Researcher: The target is a DUF3892 domain-containing protein from Caldimonas, with this sequence: MKEYEITCVTLAEGGTGHEHITHIGNLRGKWQLDLDTAISRIHQQLELFYTVDRHTGEHQYLRIVREEGKRPHLRVRAGGRWKDTLLELPPCNEHCALL

The starting nanobody is: EVQLLESGGGLVQAGDSLRLSCAASGRTSDIQAMGWFRQAPGKEREFVAAINWRGGSTYYADSVKGRFTISRDNAKNTVYLQMNSLKPEDTAIYYCAAALLFVEELVGNPEEYDYWGQGTQVTVSS

Structure prediction before any mutation:
Amino acid sequence: MKEYEITCVTLAEGGTGHEHITHIGNLRGKWQLDLDTAISRIHQQLELFYTVDRHTGEHQYLRIVREEGKRPHLRVRAGGRWKDTLLELPPCNEHCALL
Amino acid sequence: EVQLLESGGGLVQAGDSLRLSCAASGRTSDIQAMGWFRQAPGKEREFVAAINWRGGSTYYADSVKGRFTISRDNAKNTVYLQMNSLKPEDTAIYYCAAALLFVEELVGNPEEYDYWGQGTQVTVSS
């Protein structure tokens, strides 16, 4: 199964929460992927997406979250805890090609 | 929104066999792995076996390799643990668990599992 590092996210205009992330991507790799496609690839066990903990180097994986009243979205979970890591990433930019 | 129903526990003698079952219901299409953990009195919960739900790959703790076999029945959304050559040290509460994300190198970590059964007691007397 292929694993990809996420270093940027794109939020919907005016959005501040995980449910407002519309794309995940990698600035160095110059790519981004729409949320629904990312969710589908995770669900089908085709791909995994992770962030790297800057202190330990540990891969921390994005998981599908299903919450009442919200669209399915992605969030980092590590050590049994949900993290705000994705909301702390810089936005993806115009050089990130949609895949 | 996955429910896990365990069955098959009991009291047996050393050397006996026992088969545990765990039936999954609810949003089972979201399950990527199922497994078994056990917890003996005074000990931490430990990994026993797991199966990748779609691919069928199996994983075992060293302490049970060659004696225990995990299998699945996709039509019944059920996973089984066949336990052969049971020893007194296999005495524990056995928990079924289901994961919504399969990461091979993390399969033995209980925090990777999203849903848990209530547990079934297995007691192996000498």

Modeller: All the structures and outcomes here are computed, and none is measured by experiment.

Researcher: The first round changes Q to Y at position 32, in the binder's CDR1, numbering sequentially along the chain. What happens?

Modeller: It scores far below the starting design. The binder's Q32 hydrogen bonds to the backbone of target I42 and rests against target Q45. With tyrosine, the complex has no reliable predicted arrangement. A bulky ring probably cannot place a polar group where the flexible amide does.

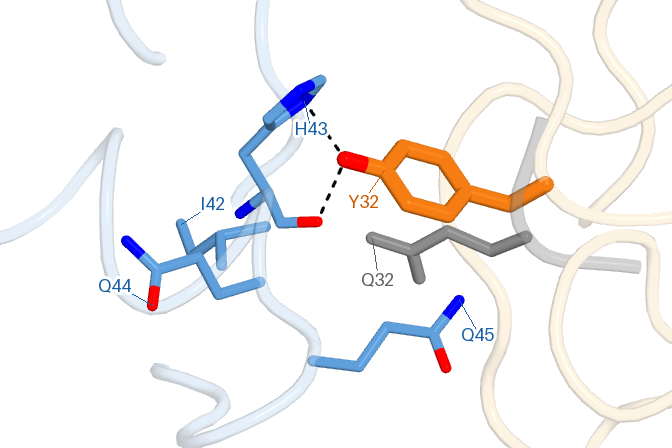
Q to Y at binder position 32 near target I42, H43, Q44 and Q45, with the old side chain gray, the new one orange and the target's residues blue. Only one of the repeated predictions is pictured each time, with dashes for its possible hydrogen bonds; the text follows the consensus of the predictions, so the two can differ.

Researcher: What about Q to S at position 32?

Modeller: Predicted affinity decreases sharply, and again the binder cannot be placed with confidence. Serine can form hydrogen bonds, but it is probably too short to reach the backbone of target I42. Excess bulk cannot explain both results.

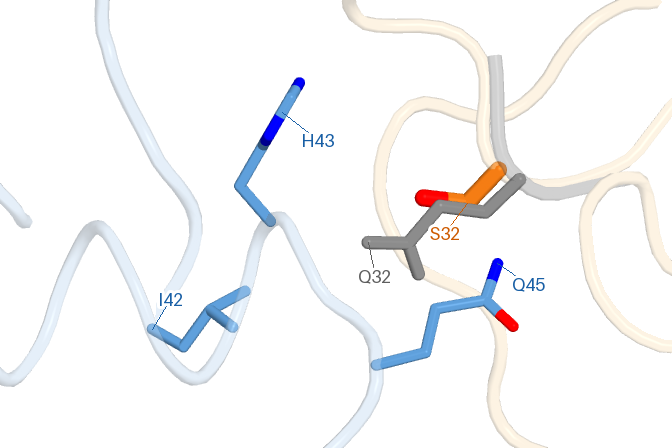
Q to S at binder position 32, with target I42, H43 and Q45.

Researcher: Next come Q to N at position 32 and, in CDR3, L to F at position 101 and Y to E at position 113.

Modeller: Together they score far below the start, with no dependable binding geometry. Asparagine keeps the amide of Q32 but shortens its reach. The binder's L101 originally lies against target L48, Y61 and R63, while its Y113 only grazes target R77. The loss cannot be assigned to any one change.

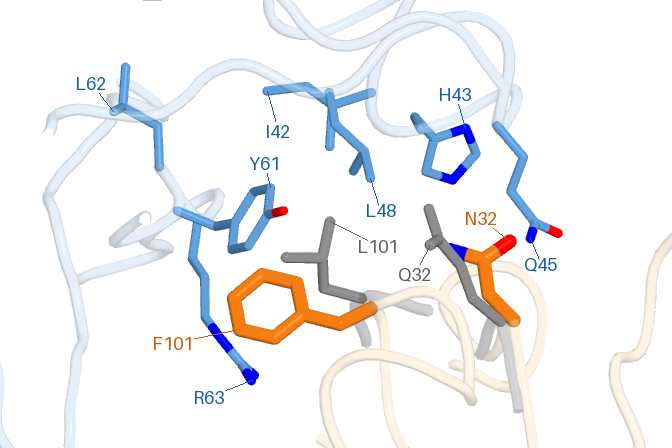
L to F at binder position 101 and Q to N at position 32, overlaid on the earlier pose near target I42, Q45, L48, Y61 and R63.

Researcher: How does L to S at position 101 fare?

Modeller: There is a large decrease in predicted affinity. Leucine supplies a hydrophobic surface to target L48, Y61 and R63, and a small polar serine would probably leave that patch poorly covered. The variant's placement is too uncertain to confirm this.

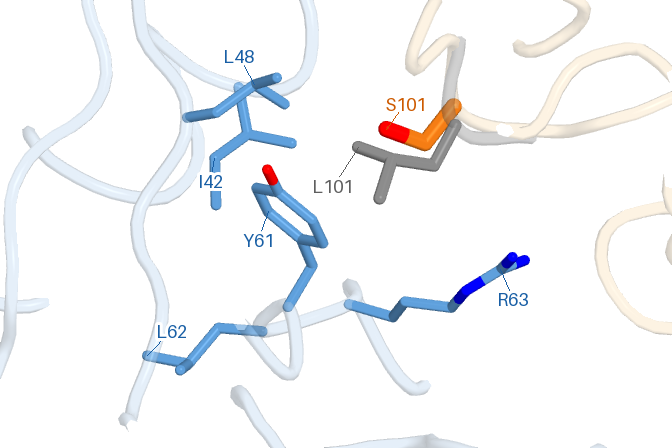
L to S at binder position 101, overlaid on the earlier pose near target I42, L48, Y61, L62 and R63.

Researcher: And D to H at position 30, in CDR1?

Modeller: That scores far below the starting design. The binder's D30 makes a salt bridge with target R66 and a hydrogen bond to target H43. No trustworthy complex emerges with histidine, which is mostly neutral, so losing the negative charge is a plausible cause.

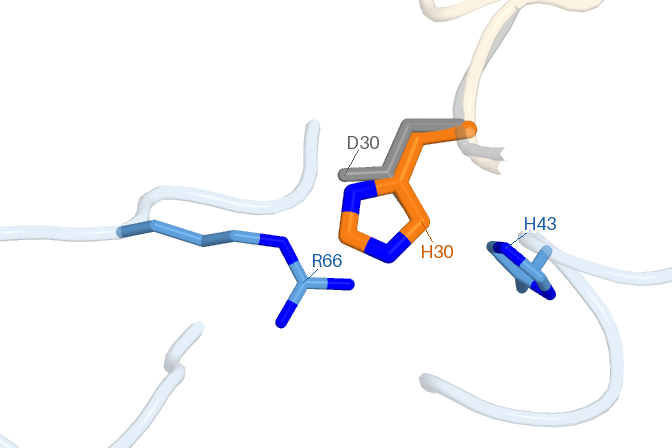
D to H at binder position 30, overlaid on the earlier pose beside target H43 and R66.

Researcher: Within CDR3, what about F to I at position 102, Y to W at position 113 and D to A at position 114?

Modeller: Predicted affinity decreases greatly, and the binding geometry is unresolved. The binder's F102 only brushes target M1, Q45 and L48, and its Y113 is similarly peripheral. Its D114, however, forms salt bridges with target R63 and R77. Alanine cannot make those, which makes it a suspect, though this round does not isolate it.

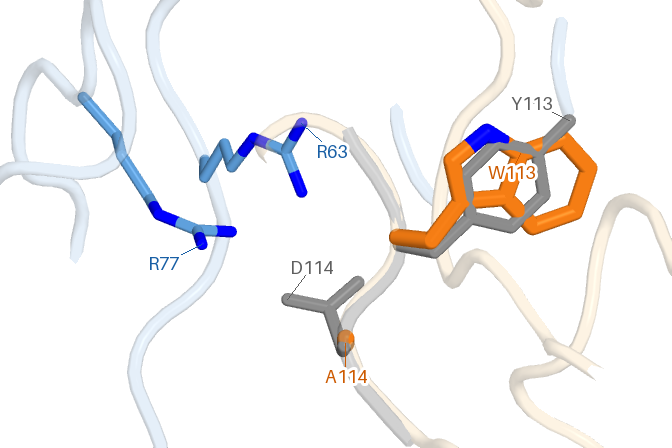
D to A at binder position 114 and Y to W at position 113, overlaid on the earlier pose beside target R63 and R77.

Researcher: What does D to R at position 30 do?

Modeller: The variant scores far below the start. Its contacts cannot be read reliably, but arginine would put a positive charge where aspartate pairs with target R66. Like the histidine result, this suggests that the site prefers an acid.

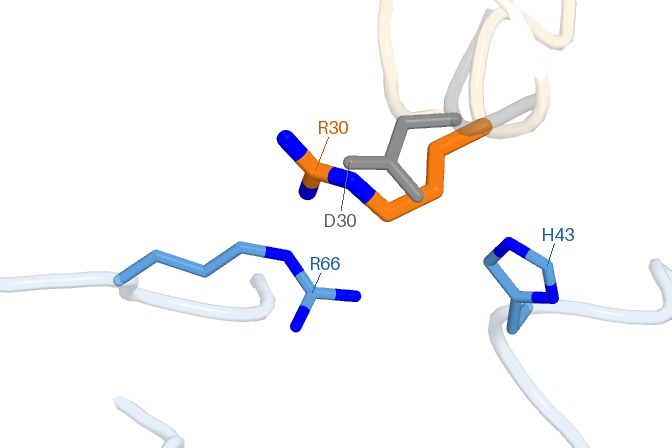
D to R at binder position 30, overlaid on the earlier pose beside target H43 and R66.

Researcher: Now take D to Q at position 30, L to T at position 106 in CDR3, and D to E at position 114.

Modeller: Predicted affinity decreases steeply, leaving no convincing model of the complex. Glutamine removes the charge facing target R66, and threonine offers less hydrophobic surface than the leucine lying against target Y61. Glutamate keeps the charge near target R63 and R77 but extends it farther. Their separate effects are unknown from this combination.

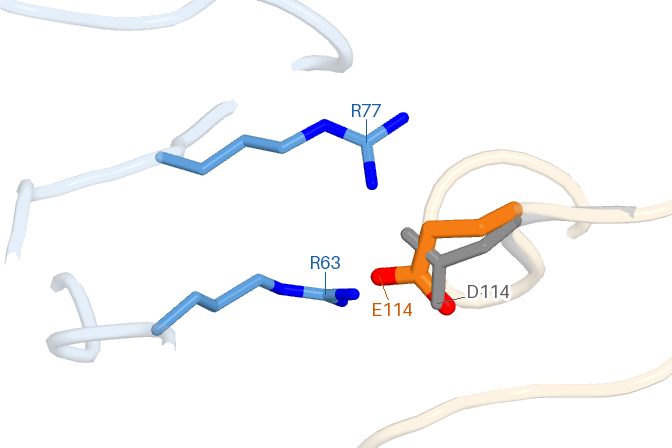
D to E at binder position 114, overlaid on the earlier pose beside target R63 and R77.

Researcher: How about D to T at position 30, F to W at position 102 and L to M at position 106?

Modeller: This set scores far below the start, and its position on the target is uncertain. Tryptophan enlarges a side chain at the interface's edge, while methionine keeps a hydrophobic group for target Y61. Threonine cannot form a salt bridge with target R66. Every variant lacking the binder's D30 fares poorly, although here the other changes may contribute.

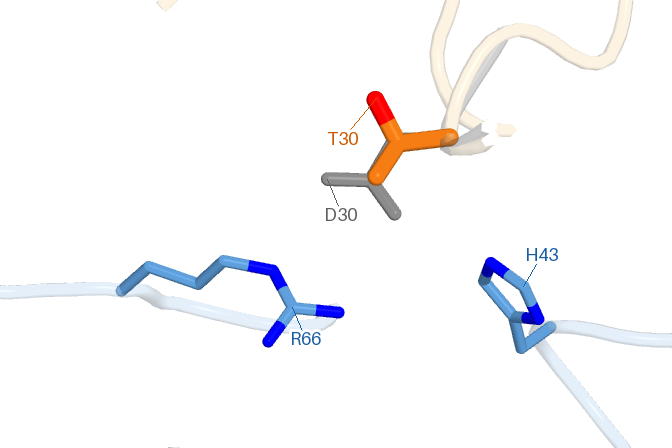
D to T at binder position 30, overlaid on the earlier pose beside target H43 and R66.

Researcher: What happens with L to F at position 101 alone?

Modeller: It scores below the starting design. Phenylalanine still meets target L48, Y61 and R63, and also reaches I42. Elsewhere, though, binder R27 loses contact with target R66, and the backbone hydrogen bonds from binder S29 to target H43 and binder E111 to target R77 disappear. The larger ring may fit locally at the cost of shifting the binder, whereas leucine seems to fill the space without that cost.

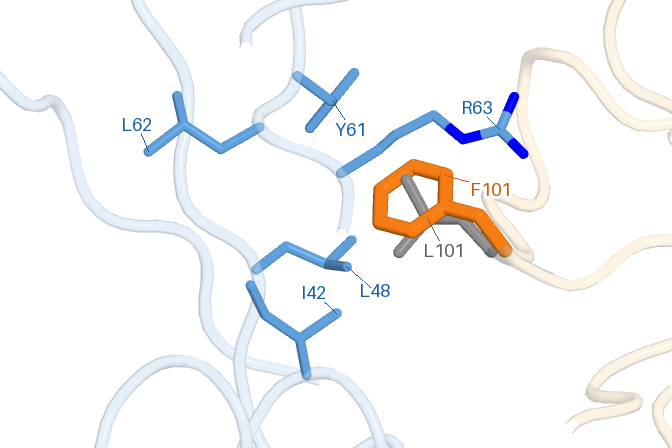
L to F at binder position 101, with target I42, L48, Y61, L62 and R63.

Researcher: The next round has N to S at position 52 and R to N at position 54, both in CDR2, plus E to Q at position 112 in CDR3.

Modeller: Predicted affinity decreases by a wide margin, so the start remains the best design so far. There, binder N52 hydrogen bonds to target Q45, and binder R54 leans on the same residue. Binder E112 holds target R63 through a salt bridge and a backbone hydrogen bond. The variant has no well-defined placement, and either the shorter CDR2 side chains or the lost charge could be responsible.

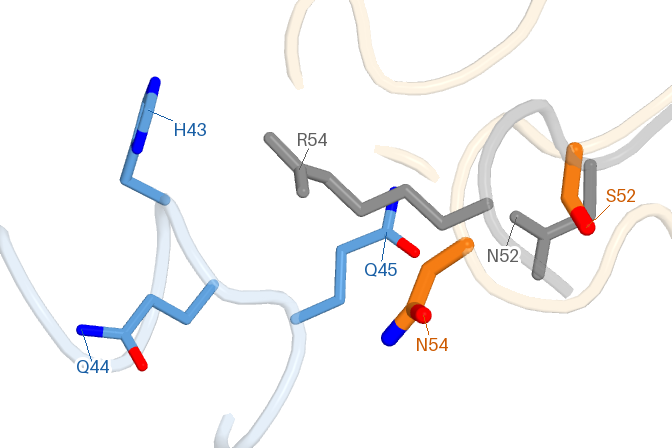
R to N at binder position 54 and N to S at position 52, with target H43, Q44 and Q45.

Researcher: And R to L at position 54?

Modeller: It scores above the start and becomes the best design so far. Leucine rests against target Q45 as arginine does, suggesting that this contact needs nonpolar surface more than positive charge. Binder V103 gains contact with target L48, while binder D30 loses its hydrogen bond to target H43 and binder E111 its contact with target G80. These mixed shifts do not fully explain the gain.

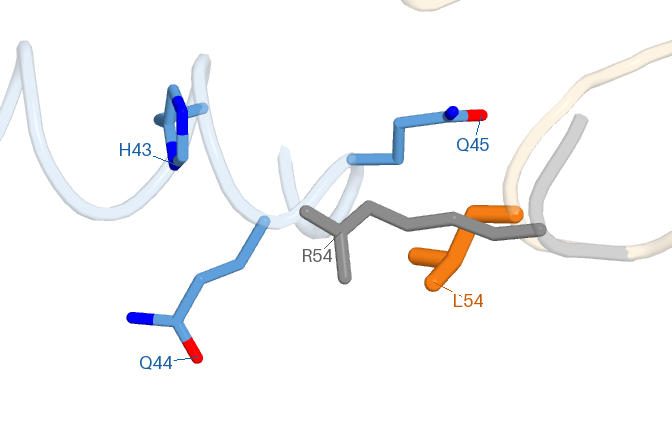
R to L at binder position 54, with target H43, Q44 and Q45.

Researcher: With L54 carried forward, what about G to S at position 55 in CDR2, and E to P at position 104 and L to K at position 106 in CDR3?

Modeller: Predicted affinity increases, and all three changes are kept. Lysine preserves leucine's contact with target Y61 while adding a salt bridge to target E58 and a hydrogen bond to the backbone of target H59. A hydrocarbon stem with a charged tip suits that mixed surface.

Binder position 55 has no persistent target contact before or after. Position 104 goes from none to a light touch on target L48, and proline may also stiffen the loop. Binder E112 loses its backbone hydrogen bond to target R63. Lysine offers the most visible explanation, but its contribution is not isolated.

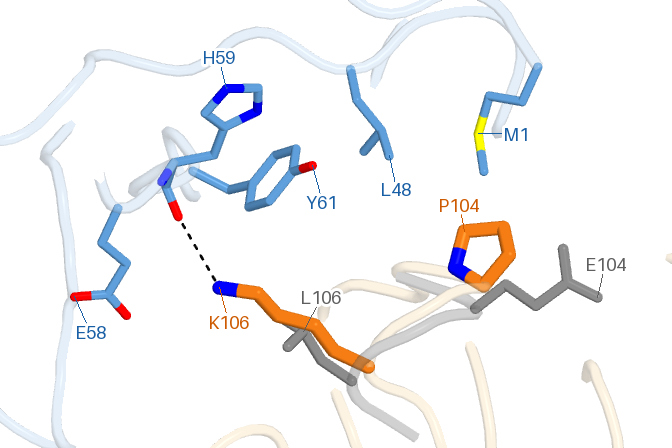
L to K at binder position 106 and E to P at position 104, with target M1, L48, E58, H59 and Y61.

Researcher: How does F to Y at position 102 compare?

Modeller: It scores about level with the best design so far, and F102 stays. Tyrosine sits more firmly against target M1 and Q45, which phenylalanine only skims, but a hydrogen bond from binder E105 to target Y61 is lost. The effects may offset each other.

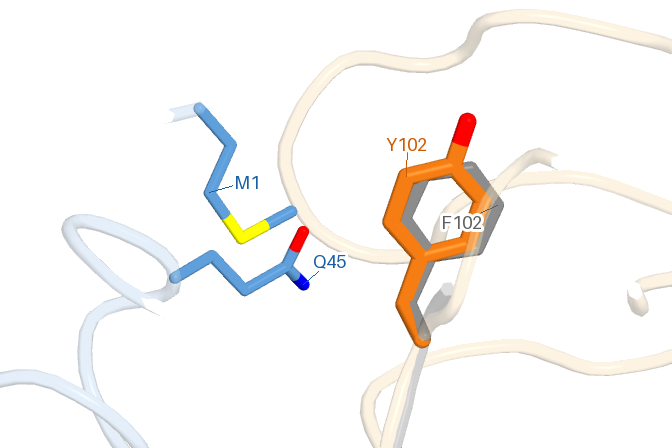
F to Y at binder position 102, with target M1 and Q45.

Researcher: What about A to D at position 99, in CDR3?

Modeller: Predicted affinity is essentially unchanged, so the change is not kept. Alanine has no lasting target contact, whereas aspartate forms a salt bridge with target R63. Backbone hydrogen bonds also appear from binder E112 to target R63 and from binder Y113 to target R77. The contacts do not explain the lack of benefit, though R63 already has an acidic partner in E112.

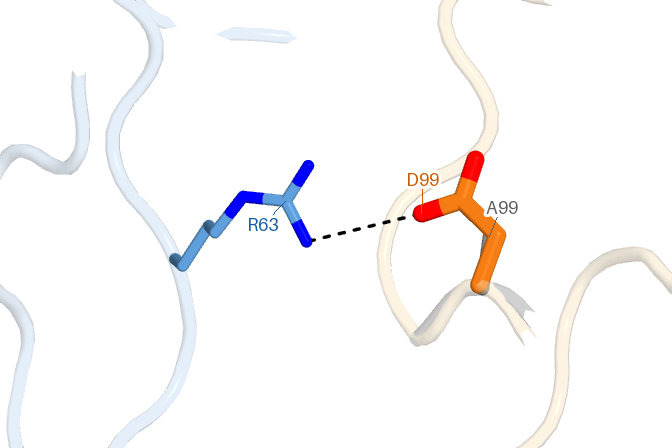
A to D at binder position 99, with target R63.

Researcher: And D to E at position 114, this time alone?

Modeller: That scores above the best design so far and is carried forward. In the preceding design, binder D114 forms a salt bridge only with target R77. Glutamate instead pairs with target R63 while lying against R77, perhaps because its extra methylene gives a more suitable reach. Backbone hydrogen bonds form from binder S29 to target H43 and from binder E112 to target R63, while binder E105 loses its bond to target Y61. The same change appears in an earlier combination that scores poorly, so a group's result need not apply to each member.

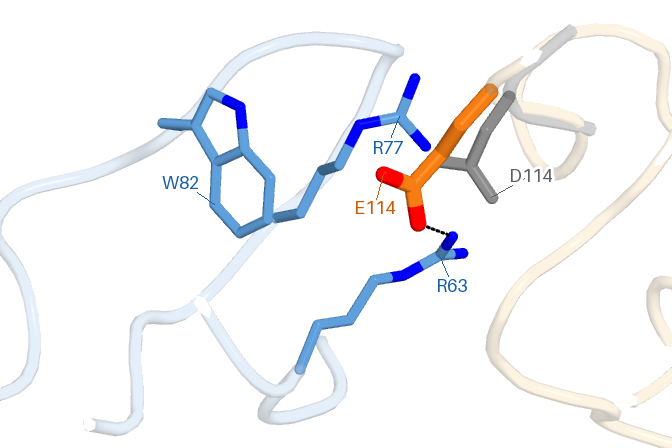
D to E at binder position 114, with target R63, R77 and W82.

Researcher: What does Q to T at position 32 do?

Modeller: Predicted affinity decreases sharply, and Q32 stays. Threonine loses the hydrogen bond to the backbone of target I42 and hardly reaches target Q45. Alongside the other replacements here, this suggests that both glutamine's length and its amide matter.

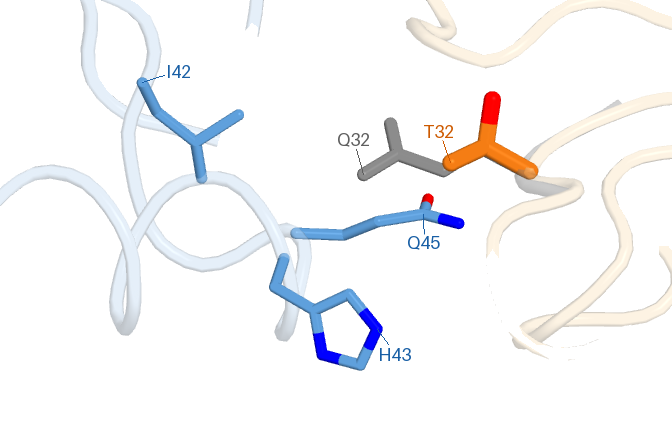
Q to T at binder position 32, with target I42, H43 and Q45.

Researcher: And V to Y at position 103, in CDR3?

Modeller: It scores far below the best design so far. Valine simply sits against target Y61. Tyrosine keeps that contact, hydrogen bonds to Y61 and reaches target L48, while binder E114 gains a salt bridge with target R77. However, binder K106 loses its hydrogen bond to the backbone of target H59. The ring may disturb the loop, but the contacts do not account for so large a drop.

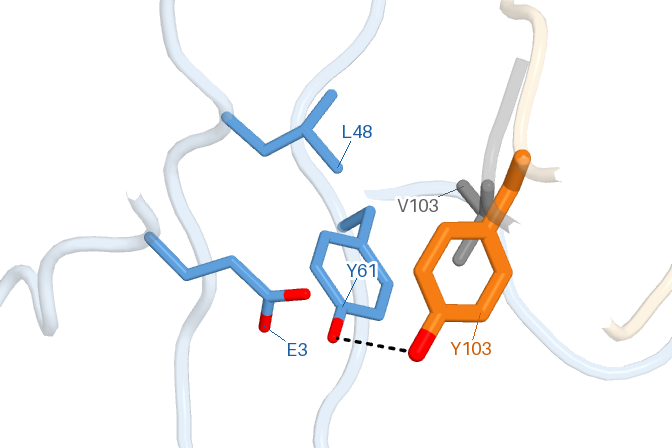
V to Y at binder position 103, with target E3, L48 and Y61.

Researcher: Which design is best overall?

Modeller: It combines R to L at position 54, G to S at position 55, E to P at position 104, L to K at position 106 and D to E at position 114. It scores far above the start, and its interface is predicted with confidence. Its sequence is: EVQLLESGGGLVQAGDSLRLSCAASGRTSDIQAMGWFRQAPGKEREFVAAINWLSGSTYYADSVKGRFTISRDNAKNTVYLQMNSLKPEDTAIYYCAAALLFVPEKVGNPEEYEYWGQGTQVTVSS

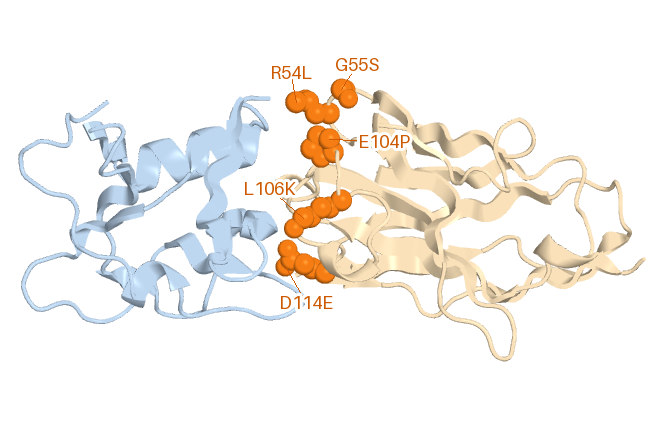
The whole final complex, with the target pale blue, the binder pale orange and the side chains that differ from the start as orange spheres.

Researcher: So what does this target want from a binder?

Modeller: In CDR1, the predictions favor an acid at position 30 facing target R66, and glutamine at 32 reaching the backbone of target I42. In CDR2, they favor hydrophobic leucine at 54 against target Q45, with the binder's N52 supplying a hydrogen bond.

In CDR3, they favor aliphatic side chains around target L48 and Y61, namely leucine at 101 and valine at 103. Glutamates at 112 and 114 pair with target R63, and the backbone hydrogen bond from binder E111 engages target R77. Lysine at 106 suits target E58 and H59, though its support comes only in combination with S55 and P104.

The predictions argue against removing the charge at binder position 30, shortening or enlarging 32, making 101 small and polar, or putting aromatic rings at 101 or 103. Added contacts, as at 99, 102 and 103, do not by themselves increase predicted affinity.